# An antibody Fv against immunity protein 22: design review

The target is immunity protein 22 from Lachnospiraceae, possibly one domain of it. All structures and binding outcomes here were computed, not measured in a laboratory.

Target sequence: MADKNGTRISYVEEDYLSLWLCKTESEEVLYQYVEKDYKVDDCEEIKFQLGRDFNIYWYDEDFFEASFSDSLKGWDLLEGHSYIENLLPILKEKYQDVINDTYNGVIIFYNFKYDGNVMEIKNDKYGYFRFIGSFEYQY

Starting antibody Fv, each chain numbered sequentially from its first residue: VH: EVQLVQSGAEVKKPGSSVKVSCKASGYTFTSSFINWVRQAPGQGLEWMGEILASFGIEFYAQKFQGRVTITADKSTSTAYMELSSLRSEDTAVYYCARDPGGYVVLQGLDYWGQGTTVTVSS VL: DIQMTQSPSSLSASVGDRVTITCRISENVYNYFAWYQQKPGKAPKLLIYAADNLEDGVPSRFSGSGSGTDFTLTISSLQPEDFATYYCQHHLHSILTFGQGTKLEIK

The two are predicted to dock like this:
Amino acid sequence: MADKNGTRISYVEEDYLSLWLCKTESEEVLYQYVEKDYKVDDCEEIKFQLGRDFNIYWYDEDFFEASFSDSLKGWDLLEGHSYIENLLPILKEKYQDVINDTYNGVIIFYNFKYDGNVMEIKNDKYGYFRFIGSFEYQY
Amino acid sequence: EVQLVQSGAEVKKPGSSVKVSCKASGYTFTSSFINWVRQAPGQGLEWMGEILASFGIEFYAQKFQGRVTITADKSTSTAYMELSSLRSEDTAVYYCARDPGGYVVLQGLDYWGQGTTVTVSS
Amino acid sequence: DIQMTQSPSSLSASVGDRVTITCRISENVYNYFAWYQQKPGKAPKLLIYAADNLEDGVPSRFSGSGSGTDFTLTISSLQPEDFATYYCQHHLHSILTFGQGTKLEIK
């Protein structure tokens, strides 16, 4: 474990969720981007591509949701995700110009408050990924 | 050397459509966004939209939503912008410009086409 | 609905002057921000990216500063070839907005 200058940034934060929207070629590509690859033997290496792009070292796989749809768009894309449904009225009030029909995928890390400086990624292998915000929620 | 070469000037009547091409060379076309920016005579720059050619991911300025269509042909490394229902206010120079993409999303529009003059008059 | 205000809209200055152009944005855009130069009849040219990084081939007399909501372009000693129109631009979340421009004229 490194000292404070080598300490990995942790975004673990109870009662927050962090929301990404994305556009990817397929559900398989979306999950390849976010899921950890445990075949990476180096414990110091980031094990998932979203983490490499956003500089995120870890997330709790037990508190993670993602979805992809060829047909659902806009706010309908967010329906059915745990706890984010309780936030939908607030999101619709505050983010109505941000959530649009461009996206086909959702990624949510629960108990997680991302506040890094990378806000969006244009990745030619995986697609486009946009950090929307971190929101307080009731677990 | 990165180059963006646009199609030639157009004269159009109100109510018609125009389609401008932007042929890219000197880099991997599918790894970047192509942006469209216009400039009316004596006016500032106005962003219209962009496309990531690898996945056909498109973003449009709200003002142009429903009137503009941006497409890309990977086999010819060419992006297209089509603006419909033309009016005299659409008279402008139309530019394509590259955003290099990837983690370099912070670089802005680093290469520009020469511009295409579109004149809308009766 | 991001509002963007570039100041001033025009400026007269002499060769050798220090020139400052500002851009204010209604929301935090972090460093997703750039400056462009445009001469008459030409396409715009990228000067500064990521708020304060000089694009290759741009003279060191140009500098960018700021972050978040307030950004500044500075020309430390104006040269004859710097008379042009300057635009600020944010590009956060793949929505790009240009400032209205600053026309820099010889005095």

## Heavy S31I and heavy F59I

The first variant changed two heavy-chain residues of the starting design, which was the current lead. Ser31, in CDR-H1, lay against the target's Asp124. Phe59, in CDR-H2, covered the target's Thr102 and Tyr128. Predicted affinity decreased, and the lead was kept. The modelled pose was too uncertain to show what either isoleucine touched, so the cause stays open.

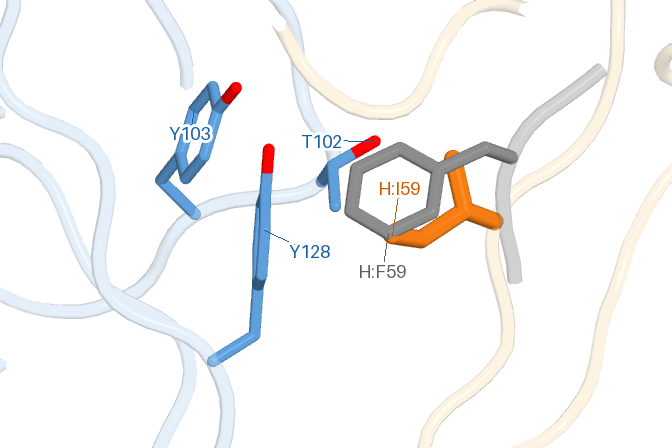
Heavy F59I near target residues Thr102, Tyr103 and Tyr128, with the old side chain in gray, the new one in orange and the target in blue. These views use one predicted model apiece and draw its polar contacts as dashes; some don't hold up in repeat predictions, and the text doesn't count them.

## Heavy I57V

Ile57, in CDR-H2, sat against the target's Lys23, Gly127 and Tyr128. This substitution took away one methylene group and kept the branched shape. The variant was predicted to bind better and became the current lead. Val57 still met Lys23 and Tyr128, while the pose shifted: heavy Glu50 lost its salt bridge with the target's Lys122, and the backbone of heavy Ser31 gained a hydrogen bond to that lysine. The slimmer side chain may have allowed a better overall fit, though the contacts do not prove it.

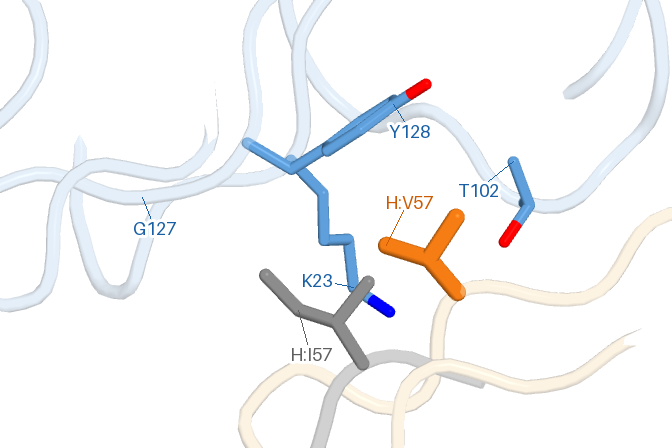
Heavy I57V near target residues Lys23, Thr102, Gly127 and Tyr128.

## Light L92I

Leu92, in CDR-L3, rested on the target's Met119. Isoleucine is equally greasy and the same size, but branches closer to the backbone. Computed binding went down by a large margin, and I57V remained the lead. Ile92 made only marginal contact with Met119 and Glu120, and the heavy chain returned to much of its earlier arrangement around Lys122. Since size and polarity were unchanged, side-chain shape is the likely issue.

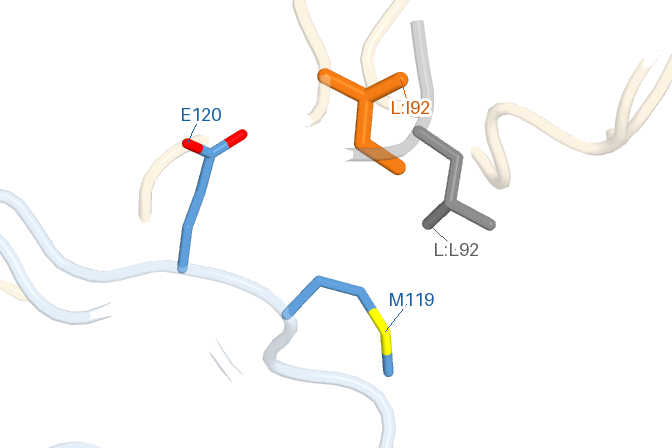
Light L92I near target residues Met119 and Glu120.

## Heavy F55L and heavy V57Y

Both substitutions fell in CDR-H2. Phe55 lay over the target's Asp124 and Gly127, with a hydrogen bond from its backbone to Lys23; Val57 touched Lys23 and Tyr128. The modelled interaction got much weaker, so neither change was kept. Leu55 had little contact left. Tyr57 met Lys23 and Thr24, and its side chain hydrogen-bonded to the backbone of Thr24 and Glu25. Those new bonds evidently did not compensate for what was lost, perhaps including Phe55's broad aromatic surface, but the pair cannot be separated.

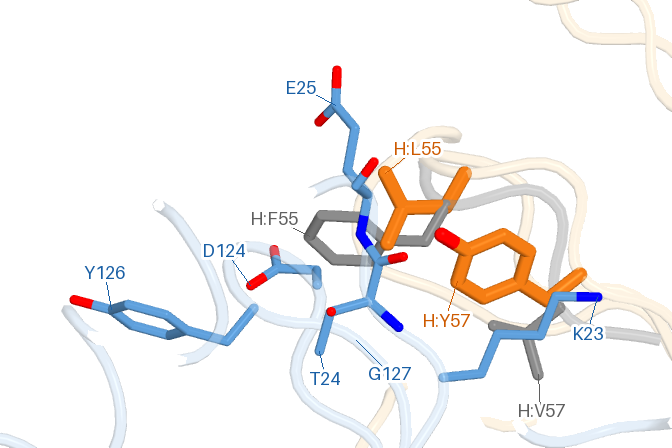
Heavy V57Y and F55L near target residues Lys23, Thr24, Glu25, Asp124, Tyr126 and Gly127, with the old binder laid onto the new pose.

## Heavy Y103R and light S94D

Heavy Tyr103, in CDR-H3, packed against the target's Asp53 and Ile121. Light Ser94, in CDR-L3, hydrogen-bonded to Glu120 and Tyr128. Predicted binding was weaker for this variant, and the lead stood. Arg103 kept the same neighbors, whereas Asp94 put a negative charge close to the target's Glu120. Repulsion there is a plausible cause, but Y103R could also have contributed.

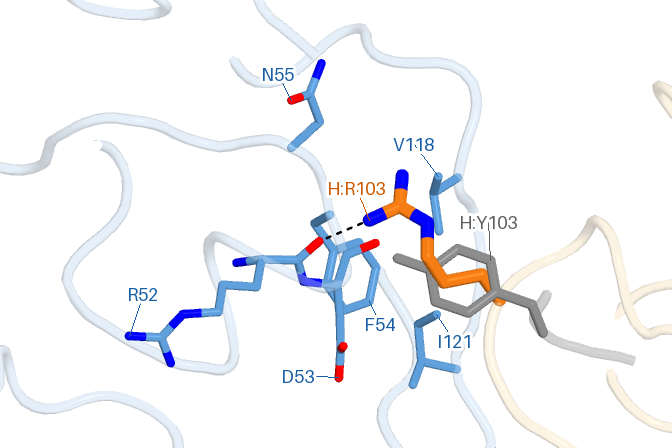
Heavy Y103R near target residues Arg52, Asp53, Phe54, Asn55, Val118 and Ile121.

## Light Y30K and light I95R

Tyr30, in CDR-L1, touched the target's Met119. Ile95, in CDR-L3, had only slight contact with Asp97 and Val98. With both residues made basic, predicted affinity increased, and both were carried forward. The Lys30 side chain hydrogen-bonded to the backbone of Asp115 and Gly116, and Arg95 formed a salt bridge with Asp97. Positive charge probably suits this acidic edge of the target, although the gain cannot be divided between the two.

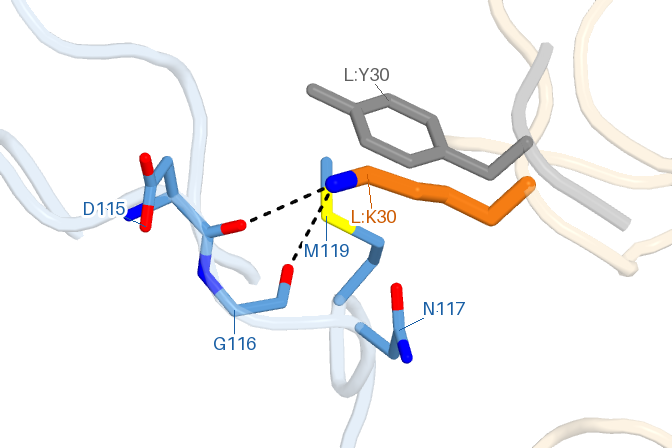
Light Y30K near target residues Asp115, Gly116, Asn117 and Met119.

## Heavy V105P

Val105, in CDR-H3, paired backbone to backbone with the target's Glu120 and lay against Glu120 and Ile121. The variant was predicted to bind worse than the current lead, which was retained. Pro105 had no lasting contact with the target, and neighboring Tyr103 lost its hydrogen bond to Asp53 and its backbone pairing with Lys122. Proline is rigid and lacks the backbone N–H of other residues, so it probably disrupted this paired stretch.

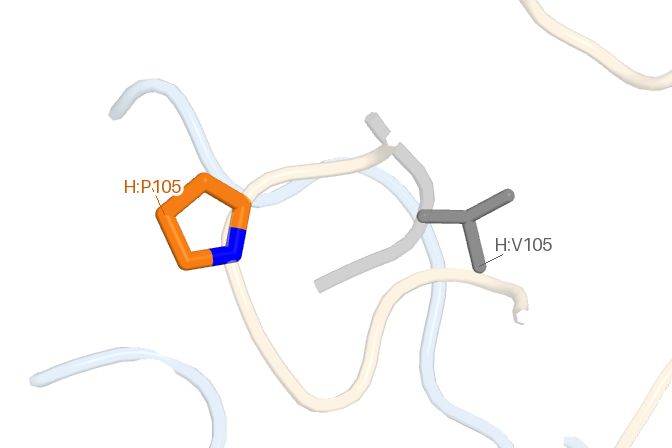
Heavy V105P with the old binder laid onto the new pose, where no target residue is close enough to be drawn.

## Heavy S31G and heavy L52F

In the lead, the backbone of Ser31 hydrogen-bonded to the target's Lys122, and Leu52, in CDR-H2, packed against the same lysine. Computed binding went down, and both substitutions were dropped. Gly31 lost its contact, while Phe52 kept Leu52's. Elsewhere, heavy Asp99 gained a salt bridge with Lys122, but Tyr103 lost its backbone pairing there. These mixed changes do not settle which substitution did the harm.

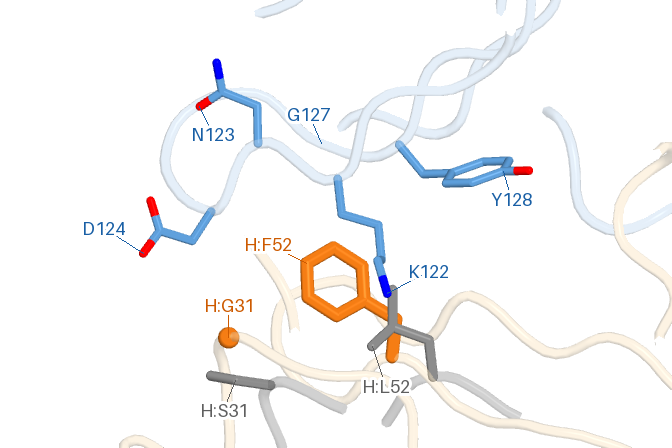
Heavy L52F and S31G near target residues Lys122, Asn123, Asp124, Gly127 and Tyr128.

## Light Y32F

The side chain of light Tyr32, in CDR-L1, hydrogen-bonded to the backbone of the target's Met119 and Glu120, and its ring lay on Met119. This substitution removed only the hydroxyl. The modelled interaction got weaker, leaving the lead in place. Phe32 still covered Met119 but made no hydrogen bond, and the backbone pairing of heavy Tyr103 and Val105 was lost as well. The missing polar group is the likely origin.

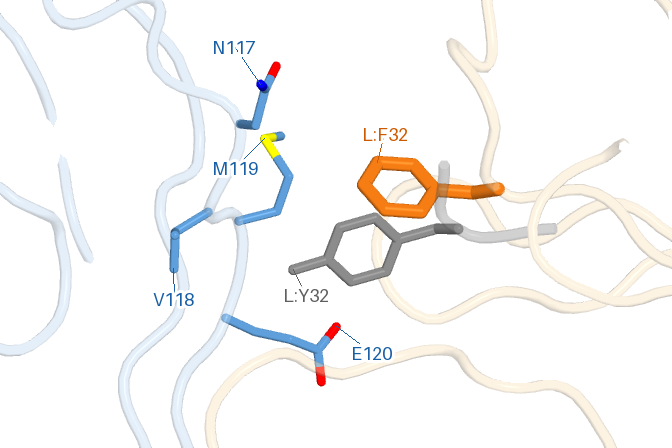
Light Y32F near target residues Asn117, Val118, Met119 and Glu120.

## Heavy V57W and heavy F59I

Val57 touched the target's Lys23 and Tyr128; Phe59 sat among Thr102, Tyr103 and Tyr128. The variant combining these CDR-H2 substitutions had weaker predicted binding than the lead and was set aside. Trp57 left Lys23 and moved onto Thr102, Tyr103 and Tyr128, while Ile59 kept only slight contact with Asn100 and Thr102. The smaller, non-aromatic Ile59 may have covered the surface less well, but the tryptophan's share is unknown.

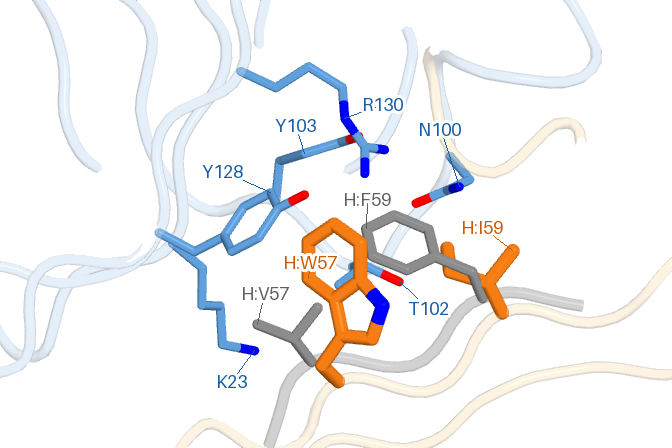
Heavy V57W and F59I near target residues Lys23, Asn100, Thr102, Tyr103, Tyr128 and Arg130.

## Heavy G101D

Gly101, in CDR-H3, was close to the target's Lys122 but made little contact. The substitution added a negative charge. Computed binding went up, and G101D joined the lead. Asp101 itself still had only slight contact with Lys122, yet heavy Asp99 now formed a salt bridge with that lysine and the backbone of Pro100 a hydrogen bond. Added negative charge near a lysine is a reasonable explanation, if an indirect one.

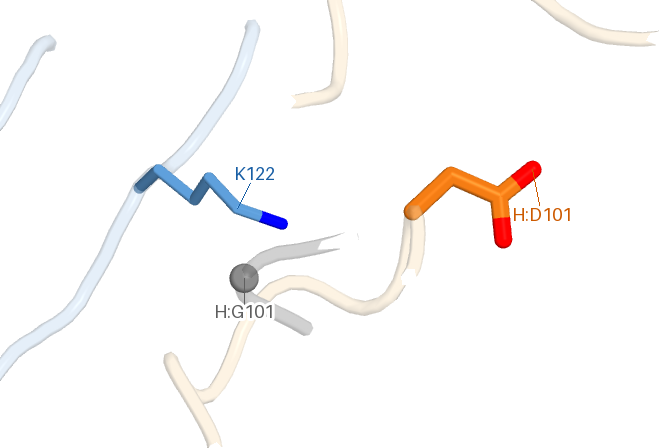
Heavy G101D near target residue Lys122, with the old binder laid onto the new pose.

## Heavy S32Y and heavy G102E

Heavy Ser32, in CDR-H1, was at the margin of the target's Lys122. Gly102, in CDR-H3, reached the same lysine through a backbone hydrogen bond. This variant was predicted to bind better, and both substitutions were carried forward. Tyr32 and Glu102 each had only slight contact with Lys122; a backbone hydrogen bond from Asp101 replaced the one from Pro100. Glu102 may help through its charge, but the contacts do not explain the gain or assign it to either residue.

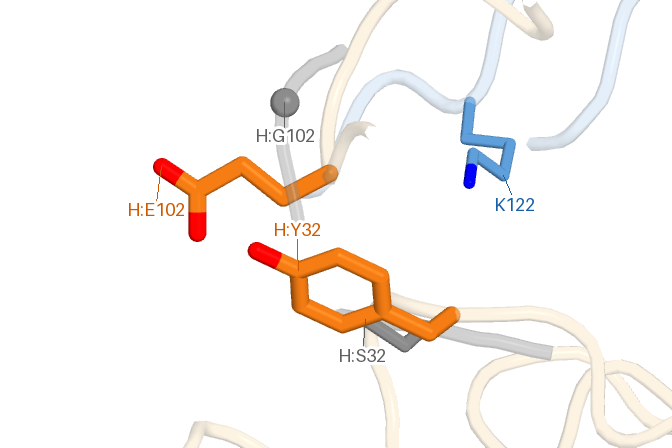
Heavy G102E and S32Y near target residue Lys122.

## Heavy V105L and light R95K

Heavy Val105 paired with the target's Glu120 through its backbone and also touched Lys122. Light Arg95 held a salt bridge with Asp97. Predicted affinity decreased, and the lead was unchanged. Lys95 preserved the salt bridge, whereas Leu105 touched Glu120 without the backbone pairing. That makes the bulkier Leu105 the likelier culprit, though the two were not tested apart.

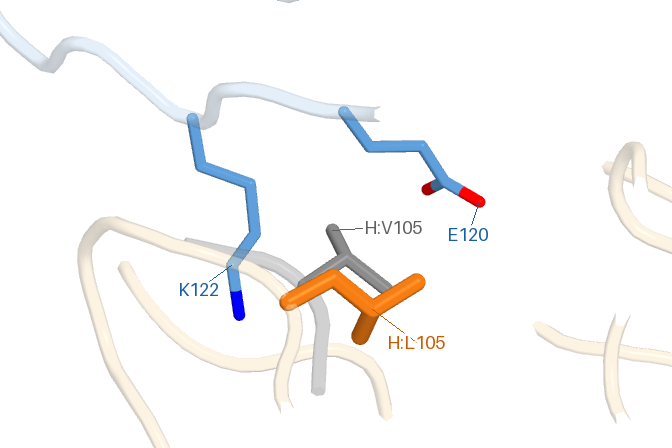
Heavy V105L near target residues Glu120 and Lys122.

## Heavy S31Q

Ser31 made a backbone hydrogen bond to the target's Lys122 and another hydrogen bond to Asp124. Glutamine is longer but still polar and uncharged. Predicted binding was about the same, so the lead kept its serine. Gln31 retained the backbone bond, added one from its side chain to the backbone of Lys122, and lay against Asp124. One polar arrangement seems to have replaced another.

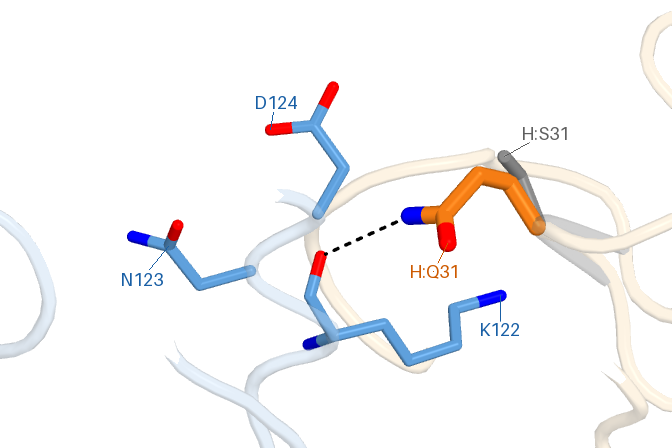
Heavy S31Q near target residues Lys122, Asn123 and Asp124.

## Heavy Y103L and light Y32W

Heavy Tyr103 hydrogen-bonded to the target's Asp53, packed on Ile121 and paired with Lys122 through its backbone. Light Tyr32 lay on Met119 and hydrogen-bonded to its backbone. The modelled interaction was essentially unchanged, and neither substitution was adopted. Leu103 lost Asp53 but kept the backbone pairing and Ile121. Trp32 stayed on Met119, its side chain now hydrogen-bonded to the backbone of Asn117. Retaining these main features may explain the even result, though opposing effects could also cancel.

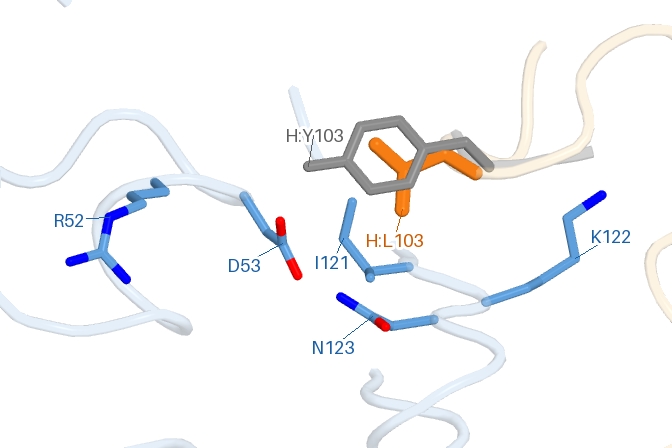
Heavy Y103L near target residues Arg52, Asp53, Ile121, Lys122 and Asn123.

## Heavy D99P

Asp99, in CDR-H3, formed a salt bridge with the target's Lys122. The substitution removed the charge and introduced a rigid residue. Predicted binding was far weaker, and Asp99 was kept. Pro99 had no stable contact with the target, and nearby contacts from heavy Phe33, Asp101 and Tyr103 were lost too. Loss of the charge pair probably mattered, but proline's rigidity may have added to the damage.

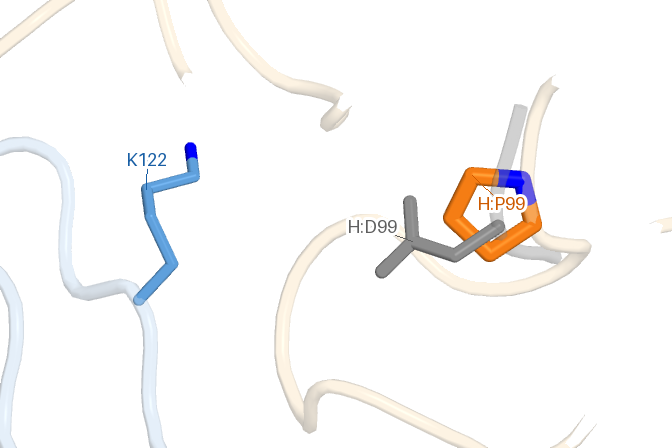
Heavy D99P near target residue Lys122.

## Light Y32H

Light Tyr32 again offered a ring against the target's Met119 and a side-chain hydrogen bond to its backbone. Histidine is smaller but also aromatic and polar. Computed binding stayed level with the lead, which was not replaced. His32 still lay on Met119 and hydrogen-bonded to the backbone of Asn117 instead, so a polar ring appears to be enough here.

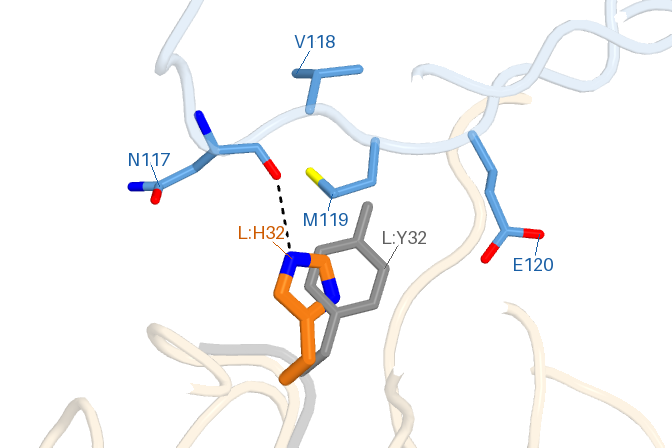
Light Y32H near target residues Asn117, Val118, Met119 and Glu120.

## The best design

The best design carried heavy S32Y, I57V, G101D and G102E with light Y30K and I95R. It was predicted to bind far better than the starting antibody.

Final antibody Fv: VH: EVQLVQSGAEVKKPGSSVKVSCKASGYTFTSYFINWVRQAPGQGLEWMGEILASFGVEFYAQKFQGRVTITADKSTSTAYMELSSLRSEDTAVYYCARDPDEYVVLQGLDYWGQGTTVTVSS VL: DIQMTQSPSSLSASVGDRVTITCRISENVKNYFAWYQQKPGKAPKLLIYAADNLEDGVPSRFSGSGSGTDFTLTISSLQPEDFATYYCQHHLHSRLTFGQGTKLEIK

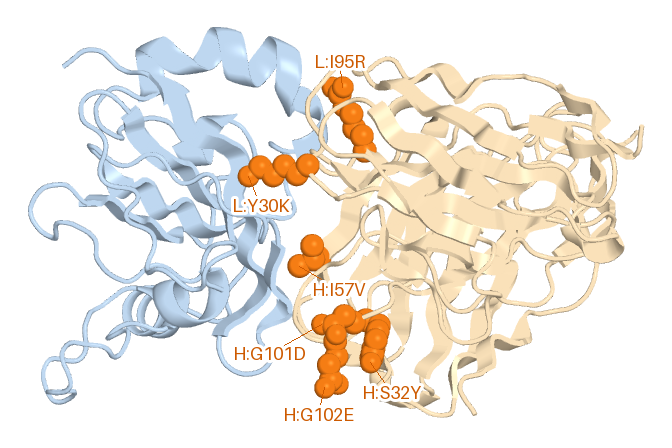
The whole final complex, with the target in pale blue, the binder in pale orange and the side chains that differ from the start as orange spheres.

## What this target wants from a binder

The predictions favor negative charge in CDR-H3 facing the target's Lys122. Heavy Asp99 supplies the salt bridge, G101D helped on its own, and G102E helped alongside S32Y. At heavy 105, valine is favored for its backbone pairing with Glu120; proline did worse, as did leucine in a paired variant.

In CDR-H2, a compact valine at 57 is favored over isoleucine. Phenylalanine is the safer choice at 55 and 59, since the variants that replaced it did worse, though always with a second change. Bulky aromatics at 57 carry the same caveat.

On the light chain, leucine at 92 suits Met119, and its isomer isoleucine does not. Position 32 favors a ring with a polar group: histidine held level, as did tryptophan in a paired variant, while phenylalanine fell short. Basic residues at 30 and 95 suit the area around Asp115 and Asp97, though their benefit was seen only together. An acid at light 94, close to Glu120, is best avoided, with some doubt because it was tested only alongside Y103R. At heavy 31, serine and glutamine look interchangeable.